# Fitting a nanobody to tomato ribonuclease LX

This site on tomato intracellular ribonuclease LX (RNALX) mixes aromatic rings with histidines and charges of both signs. A binder has to cover the rings while giving the nearby polar groups something to replace the water they lose.

Target sequence: SQDFDFFYFVQQWPASYCDTRRSCCYPTTGKPDEDFSIHGLWPNYKDGKWPQNCDRESSLDESEFSDLISTMEKNWPSLACPSSDGLKFWSHEWLKHGTCSALNQHAYFQTALDFKTKSNLLQNLNNAGIKPRNGDYYGVESIKKAIEKGVGHTPFIECNVDSQGNHQLYQVYLCVDSSASKFIDCPIFPHGGKCGSKIEFPSFSTNDDHDEF

Starting nanobody: DVQLVESGGGLVQPGGSLRLSCVASGFTFSSYAMGWVRQAPGKGLEWVSDISSGGSTGYADSVKGRFAISRDNAKNTLYLQMNRLKPEDTAVYYCAKEFDSSGWYYPDAFDIAGQGTQVTVSS

Backbone model:
Amino acid sequence: SQDFDFFYFVQQWPASYCDTRRSCCYPTTGKPDEDFSIHGLWPNYKDGKWPQNCDRESSLDESEFSDLISTMEKNWPSLACPSSDGLKFWSHEWLKHGTCSALNQHAYFQTALDFKTKSNLLQNLNNAGIKPRNGDYYGVESIKKAIEKGVGHTPFIECNVDSQGNHQLYQVYLCVDSSASKFIDCPIFPHGGKCGSKIEFPSFSTNDDHDEF
Amino acid sequence: DVQLVESGGGLVQPGGSLRLSCVASGFTFSSYAMGWVRQAPGKGLEWVSDISSGGSTGYADSVKGRFAISRDNAKNTLYLQMNRLKPEDTAVYYCAKEFDSSGWYYPDAFDIAGQGTQVTVSS
Repeated sequence: SQDFDFFYFVQQWPASYCDTRRSCCYPTTGKPDEDFSIHGLWPNYKDGKWPQNCDRESSLDESEFSDLISTMEKNWPSLACPSSDGLKFWSHEWLKHGTCSALNQHAYFQTALDFKTKSNLLQNLNNAGIKPRNGDYYGVESIKKAIEKGVGHTPFIECNVDSQGNHQLYQVYLCVDSSASKFIDCPIFPHGGKCGSKIEFPSFSTNDDHDEF
Repeated sequence: DVQLVESGGGLVQPGGSLRLSCVASGFTFSSYAMGWVRQAPGKGLEWVSDISSGGSTGYADSVKGRFAISRDNAKNTLYLQMNRLKPEDTAVYYCAKEFDSSGWYYPDAFDIAGQGTQVTVSS
């Protein structure tokens, strides 16, 4: 079995991925919902180090998780360019992180999908009056408290910078125990990606930003 | 295919210096953030430093003030100048390429593709 201490469970806000100078591309399955999407489920050590690529021969095998694919297309989209399906992104997450998780492919992906549902991030923010809206700013501590109220554990909030130089809500980190059964308090928080005291929570732009017909 | 070739490691006494290089190919080097990670024998990977496509740098607390990351986009080469080396800096050092535009957080932001270069600091 793998000898790691916990998982980071990481979700990203698609509008904040897409409104940087780098931009993004929608997946071939279409524009993602205005909701948090899964980035990954990452084995980590409590000293800030991590394992990766624990079985370089364990290629992604669609037959192992075929029943999950449509749900993953909705909840785990790739925004990388050029537009594609999610398989390349899921293969990256499996090979780099999933092979270190002590879970088989089906369990790995199902577990991340279940934790997205349990975290209920968008609804927890909405319950506190924190909604995606261009031009509005929210206190980072208010965002943390809204999520903590719903999940029972303090999140880490990662920000990025839009094309106009504004800091915005980008990724939310929650911690999961090494058996992948429940949220826990994070043994250590990530460094970097720091926010100011107030940040944007942007809505999506129009479909014209990504595809031309 | 992405290729990252690390070099410049070696055996050095405490207090010494080394300069690591990483030659990149198979992607548009100037468009991606790049970084250095290291792994001591039997230990997990550890973030050391990164540099954005625009030149902004970040360092782990354990190396801040001693190491300097830089890039030469014309030569598709990433560098790590390591000064005042300590025994705890002993590790294989890997060049890493940004997977997507996430920027700052490890472990997912950067992918390793090379064999690394061994740095050994001992008297």

All structures and effects here come from computation, with nothing measured at the bench. Numbering runs sequentially along each chain rather than following an antibody scheme.

At the start, nanobody framework residues L45 and W47 lie against target W50, while the long CDR3 loop supplies most other contacts. Each design swaps nanobody residues and is compared with the reference, meaning the best design so far.

## 1. E98->G/F99->Y

Computed binding goes down slightly. Glycine gives up the salt bridge from E98 to target R22. In a shifted pose, residue 99 leaves target F89 and H92 and hydrogen-bonds to that arginine through its backbone. The lost charge pair may be the cost, though neither swap is isolated.

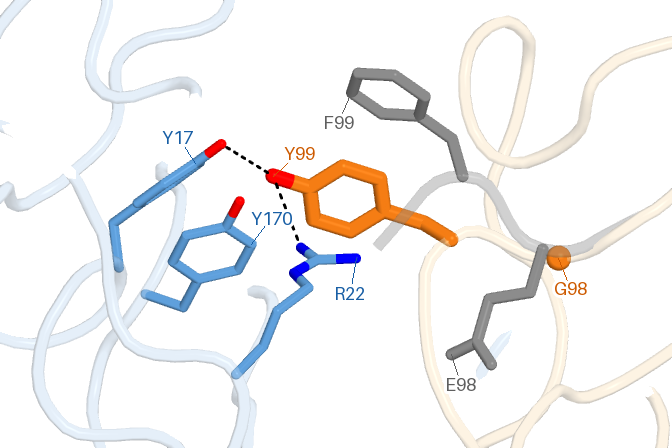
E98->G/F99->Y near target Y17, R22 and Y170, with old side chains gray, new ones orange and target residues blue. These views use one predicted model apiece and draw its polar contacts as dashes; the text goes by what most predictions agree on, which may be fewer bonds.

## 2. F99->Y/S101->Y

This pair nudges computed binding up. Y99 stays against target H92 and adds a hydrogen bond to it, which phenylalanine's side chain cannot do, but loses target F89. Residue 101 moves from target R22 to target S78, A80 and F89. Either swap could be responsible, and both enter the reference.

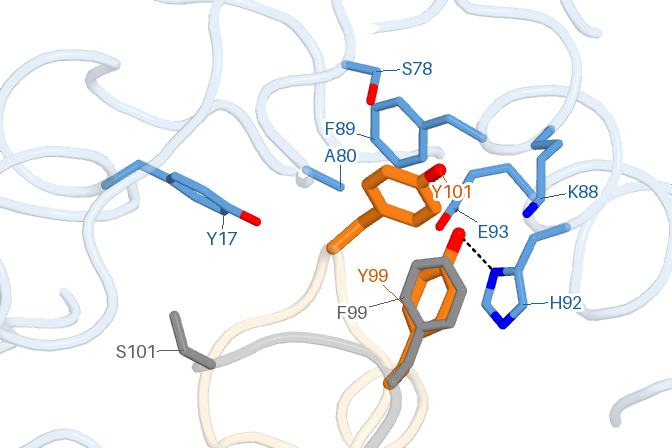
F99->Y/S101->Y with target S78, A80, F89 and H92.

## 3. S53->E/Y101->S

Computed binding holds about level. Residue 53 has no lasting target contact before or after, and S101 trades the tyrosine's packing for a graze of target R22. That suggests the ring at 101 contributes little. Design 2 remains the reference.

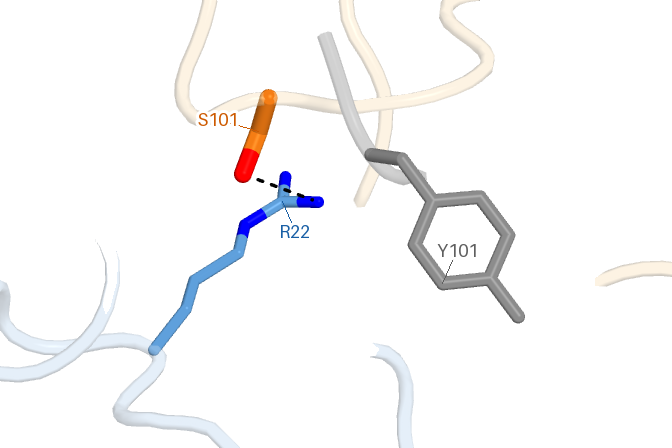
Y101->S beside target R22.

## 4. Y101->T

With threonine, computed binding goes up. The ring's packing on target S78, A80 and F89 disappears, and T101 only brushes target Y17, R22 and Y170, so contacts do not explain the gain. A compact, branched side chain may suit the loop's shape. T101 joins Y99 in the reference.

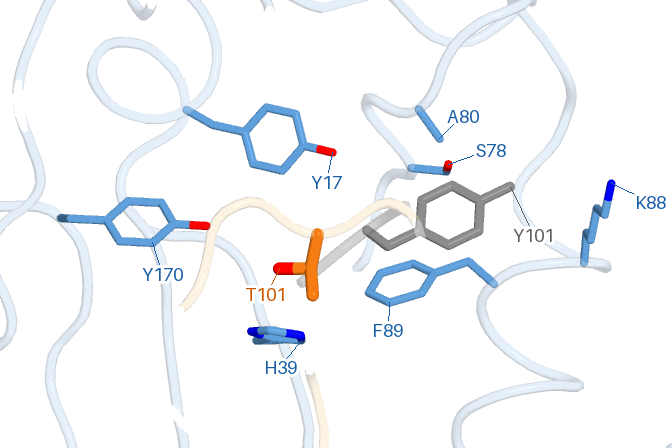
Y101->T among target Y17, S78, A80, F89 and Y170.

## 5. E98->D/T101->S

Computed binding drops sharply. Aspartate keeps the charge but is one carbon shorter, and the salt bridge to target R22 is lost, although the S101 backbone bonds to that arginine. Nanobody W104 also lets go of target E158. Reach may matter at 98, but glycine there accompanies only a slight loss in design 1, so the bridge is unlikely to be the whole story.

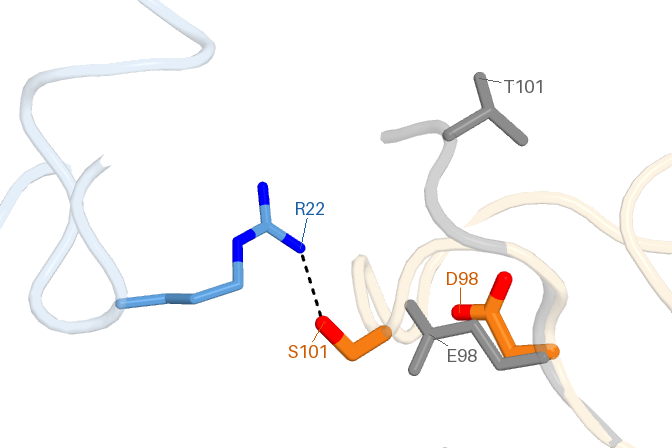
E98->D/T101->S next to target R22.

## 6. W104->Y/Y105->W

Exchanging these aromatics probably sends computed binding down. Residue 104 keeps its backbone bond to target E158, but its packing moves from target E158, G192 and G193 to N160. Residue 105 abandons target Y8, W42, Y173 and P190, plus a hydrogen bond to target N44, for target H191 through G193. The larger indole may fit poorly where the tyrosine sits.

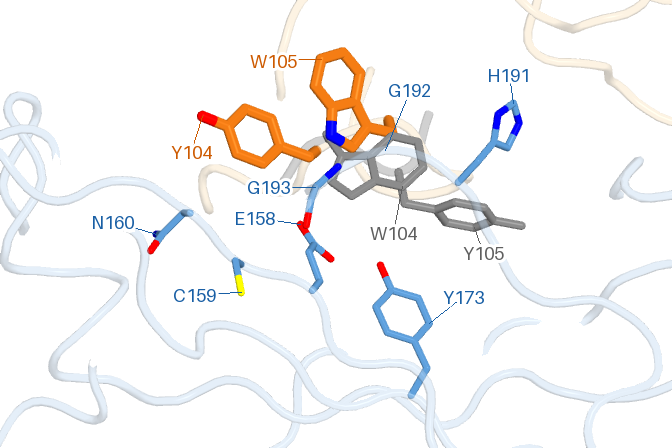
W104->Y/Y105->W with target E158, N160, Y173 and H191 through G193.

## 7. T101->S/A109->S

Computed binding likely goes down. Where threonine makes only glancing contact, S101 hydrogen-bonds to target Y17 and rests against it and target A80. Residue 109 skims target K96 either way. Nanobody W104 loses target G193, but other contacts appear, leaving no clear explanation.

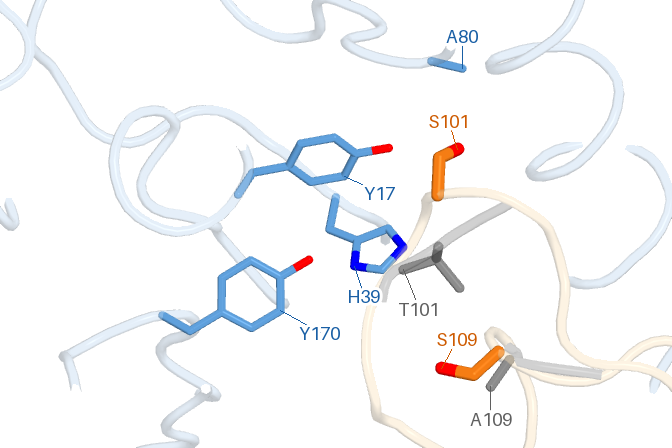
T101->S/A109->S with target Y17, H39, A80 and Y170.

## 8. T101->S/S102->P

Here computed binding falls steeply. Both original residues lightly touch target Y170, and the new complex cannot be placed reliably enough to read contacts. Proline restricts the backbone and removes an amide hydrogen, so it may distort the loop, though it is not tested alone.

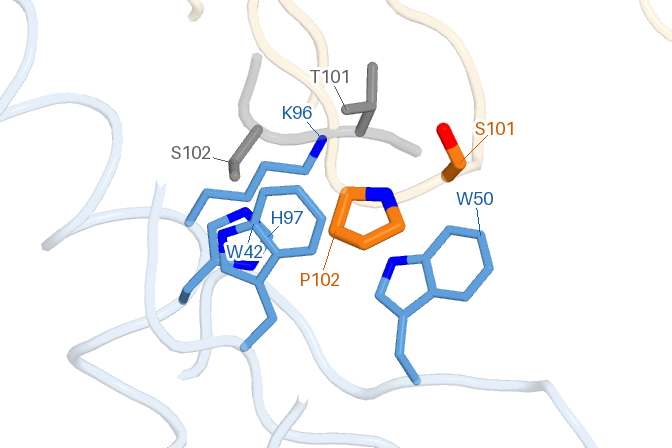
T101->S/S102->P, drawn with target W42, W50, K96 and H97.

## 9. Y106->T

The likely result is that computed binding goes down. Y106 lies against target W50, whereas threonine only grazes target W42, E158 and Y173. Nanobody W104 also loses its hold on target E158. New contacts, including a hydrogen bond from T101 to target H39, apparently do not compensate. Design 4 is still the reference.

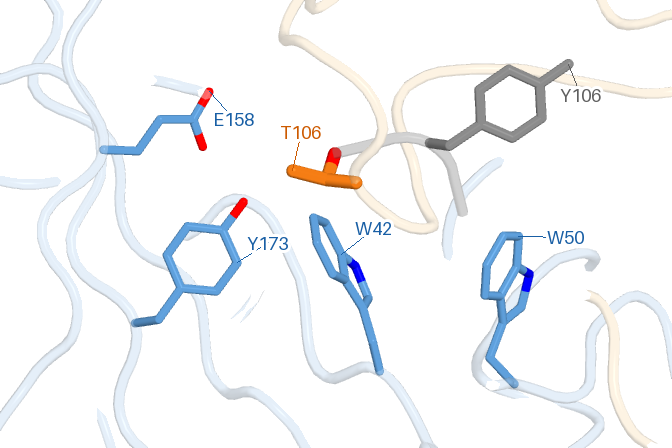
Y106->T among target W42, W50, E158 and Y173.

## 10. D100->Y/W104->Y/Y106->S

Computed binding goes up. D100 offers a backbone bond to target Y17, whereas Y100 packs against target Y17 and H39 and hydrogen-bonds to target Q12. Y104 loses the backbone bond to target E158 but retains the tryptophan's packing and bonds to the backbone of target K194 and C195. Tyrosine's ring and hydroxyl suit such mixed surfaces.

The pose shifts, with S106 settling against target Y173 and nanobody Y105 replacing Y106 on target W50. Related swaps probably hurt in designs 6 and 9, so the benefit may depend on the combination. All three enter the reference.

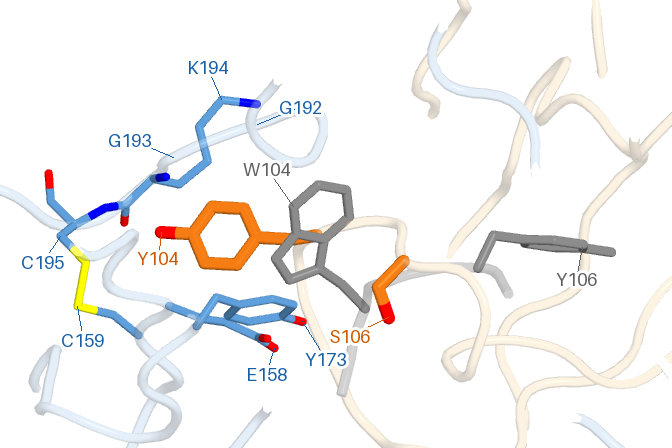
W104->Y/Y106->S with target E158, Y173 and G192 through C195.

## 11. T101->G/Y105->W

There is little change in computed binding. Glycine replaces threonine's hydrogen bond to target R22 with a backbone one, while residue 105 leaves target W50 and barely reaches target E158 and G193. The pose shifts, and gains such as nanobody Y32 against target R22 may offset the losses. Neither swap is kept.

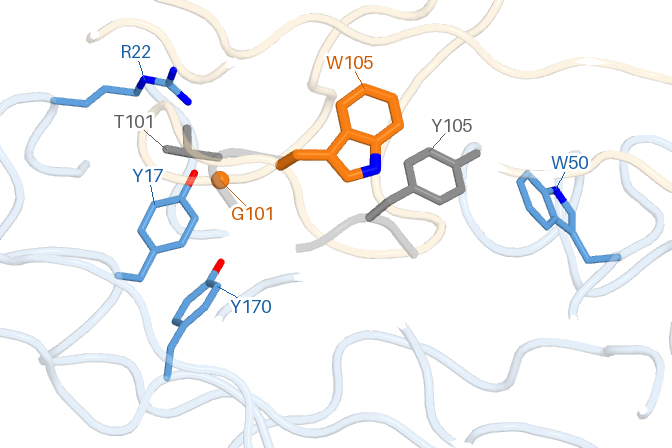
T101->G/Y105->W with target Y17, R22, W50 and Y170.

## 12. D108->Q

Computed binding goes down with the amide. D108 hydrogen-bonds to target H39 and H97 and forms a salt bridge with target K96. In a shifted pose, glutamine loses these, instead touching target W42 and W50, bonding to target N44 and holding the lysine through a backbone bond. A short carboxylate seems to suit this cluster, despite target E93 nearby.

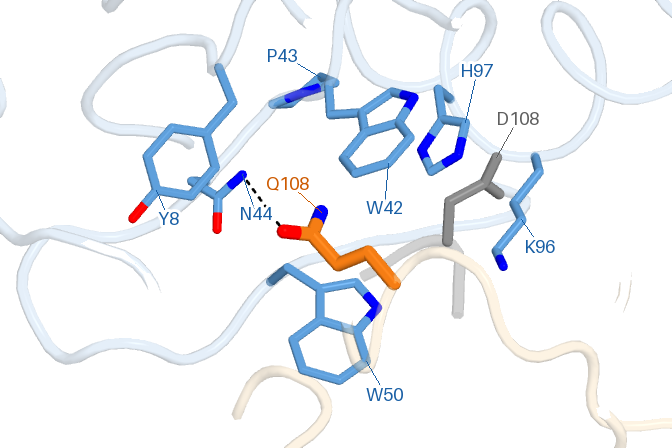
D108->Q among target W42, N44, W50, K96 and H97.

## 13. S106->T

The extra methyl leaves computed binding essentially unchanged. Threonine keeps serine's contact with target Y173 and adds target W42 and P190. There seems to be room here but little reward for filling it, and the reference keeps S106.

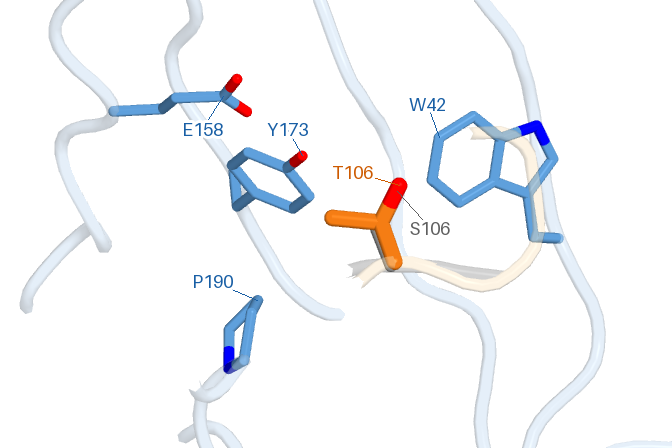
S106->T beside target W42, E158, Y173 and P190.

## 14. T101->G/S106->T

Together these bring computed binding down. G101 loses the hydrogen bond to target R22, and T106 only skims target W42 and Y173. Since S106->T alone is neutral, glycine is the likelier cause. Unlike in design 11, no backbone bond to the arginine makes up for it.

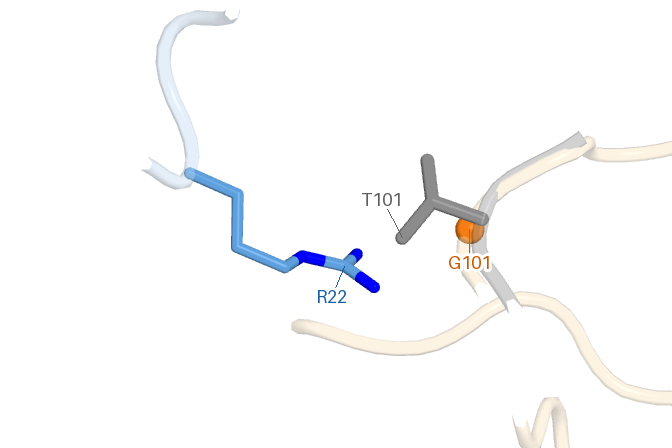
T101->G near target R22.

## What the target wants

Design 10 is the best overall, with computed binding far above the start. It carries F99->Y/D100->Y/S101->T/W104->Y/Y106->S.

Final sequence: DVQLVESGGGLVQPGGSLRLSCVASGFTFSSYAMGWVRQAPGKGLEWVSDISSGGSTGYADSVKGRFAISRDNAKNTLYLQMNRLKPEDTAVYYCAKEYYTSGYYSPDAFDIAGQGTQVTVSS

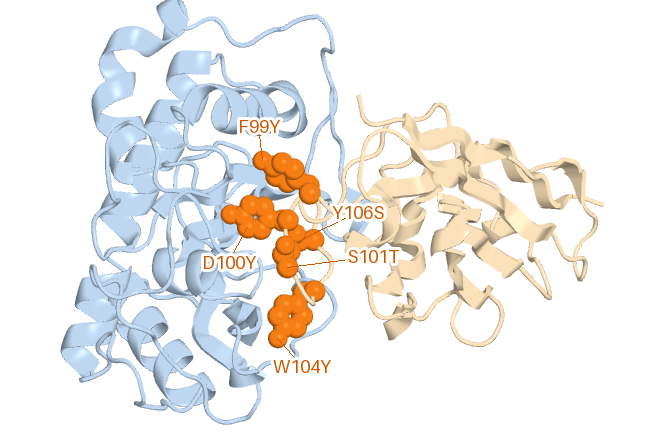
The whole final complex, with the target pale blue, the nanobody pale orange and side chains that differ from the start as orange spheres.

The predictions favor acids facing the target's basic groups: E98 at target R22, D108 at target H39, K96 and H97, and D111 at target H92 and K96. Nanobody L45, Y105 and P107 cover target W50. Of these, L45, P107 and D111 are never varied, so their roles rest on modelled contacts alone.

They also favor tyrosines at 99 against target H92, at 100 against target Y17 and H39, and at 104 along target G192 through C195, though each arrives with other swaps. Threonine is preferred at 101, and serine or threonine serves at 106 once Y100 and Y104 are present.

The modelled results argue against replacing the acid at 108 with glutamine and, less cleanly, against shortening E98, putting proline at 102 or shrinking Y106 on its own.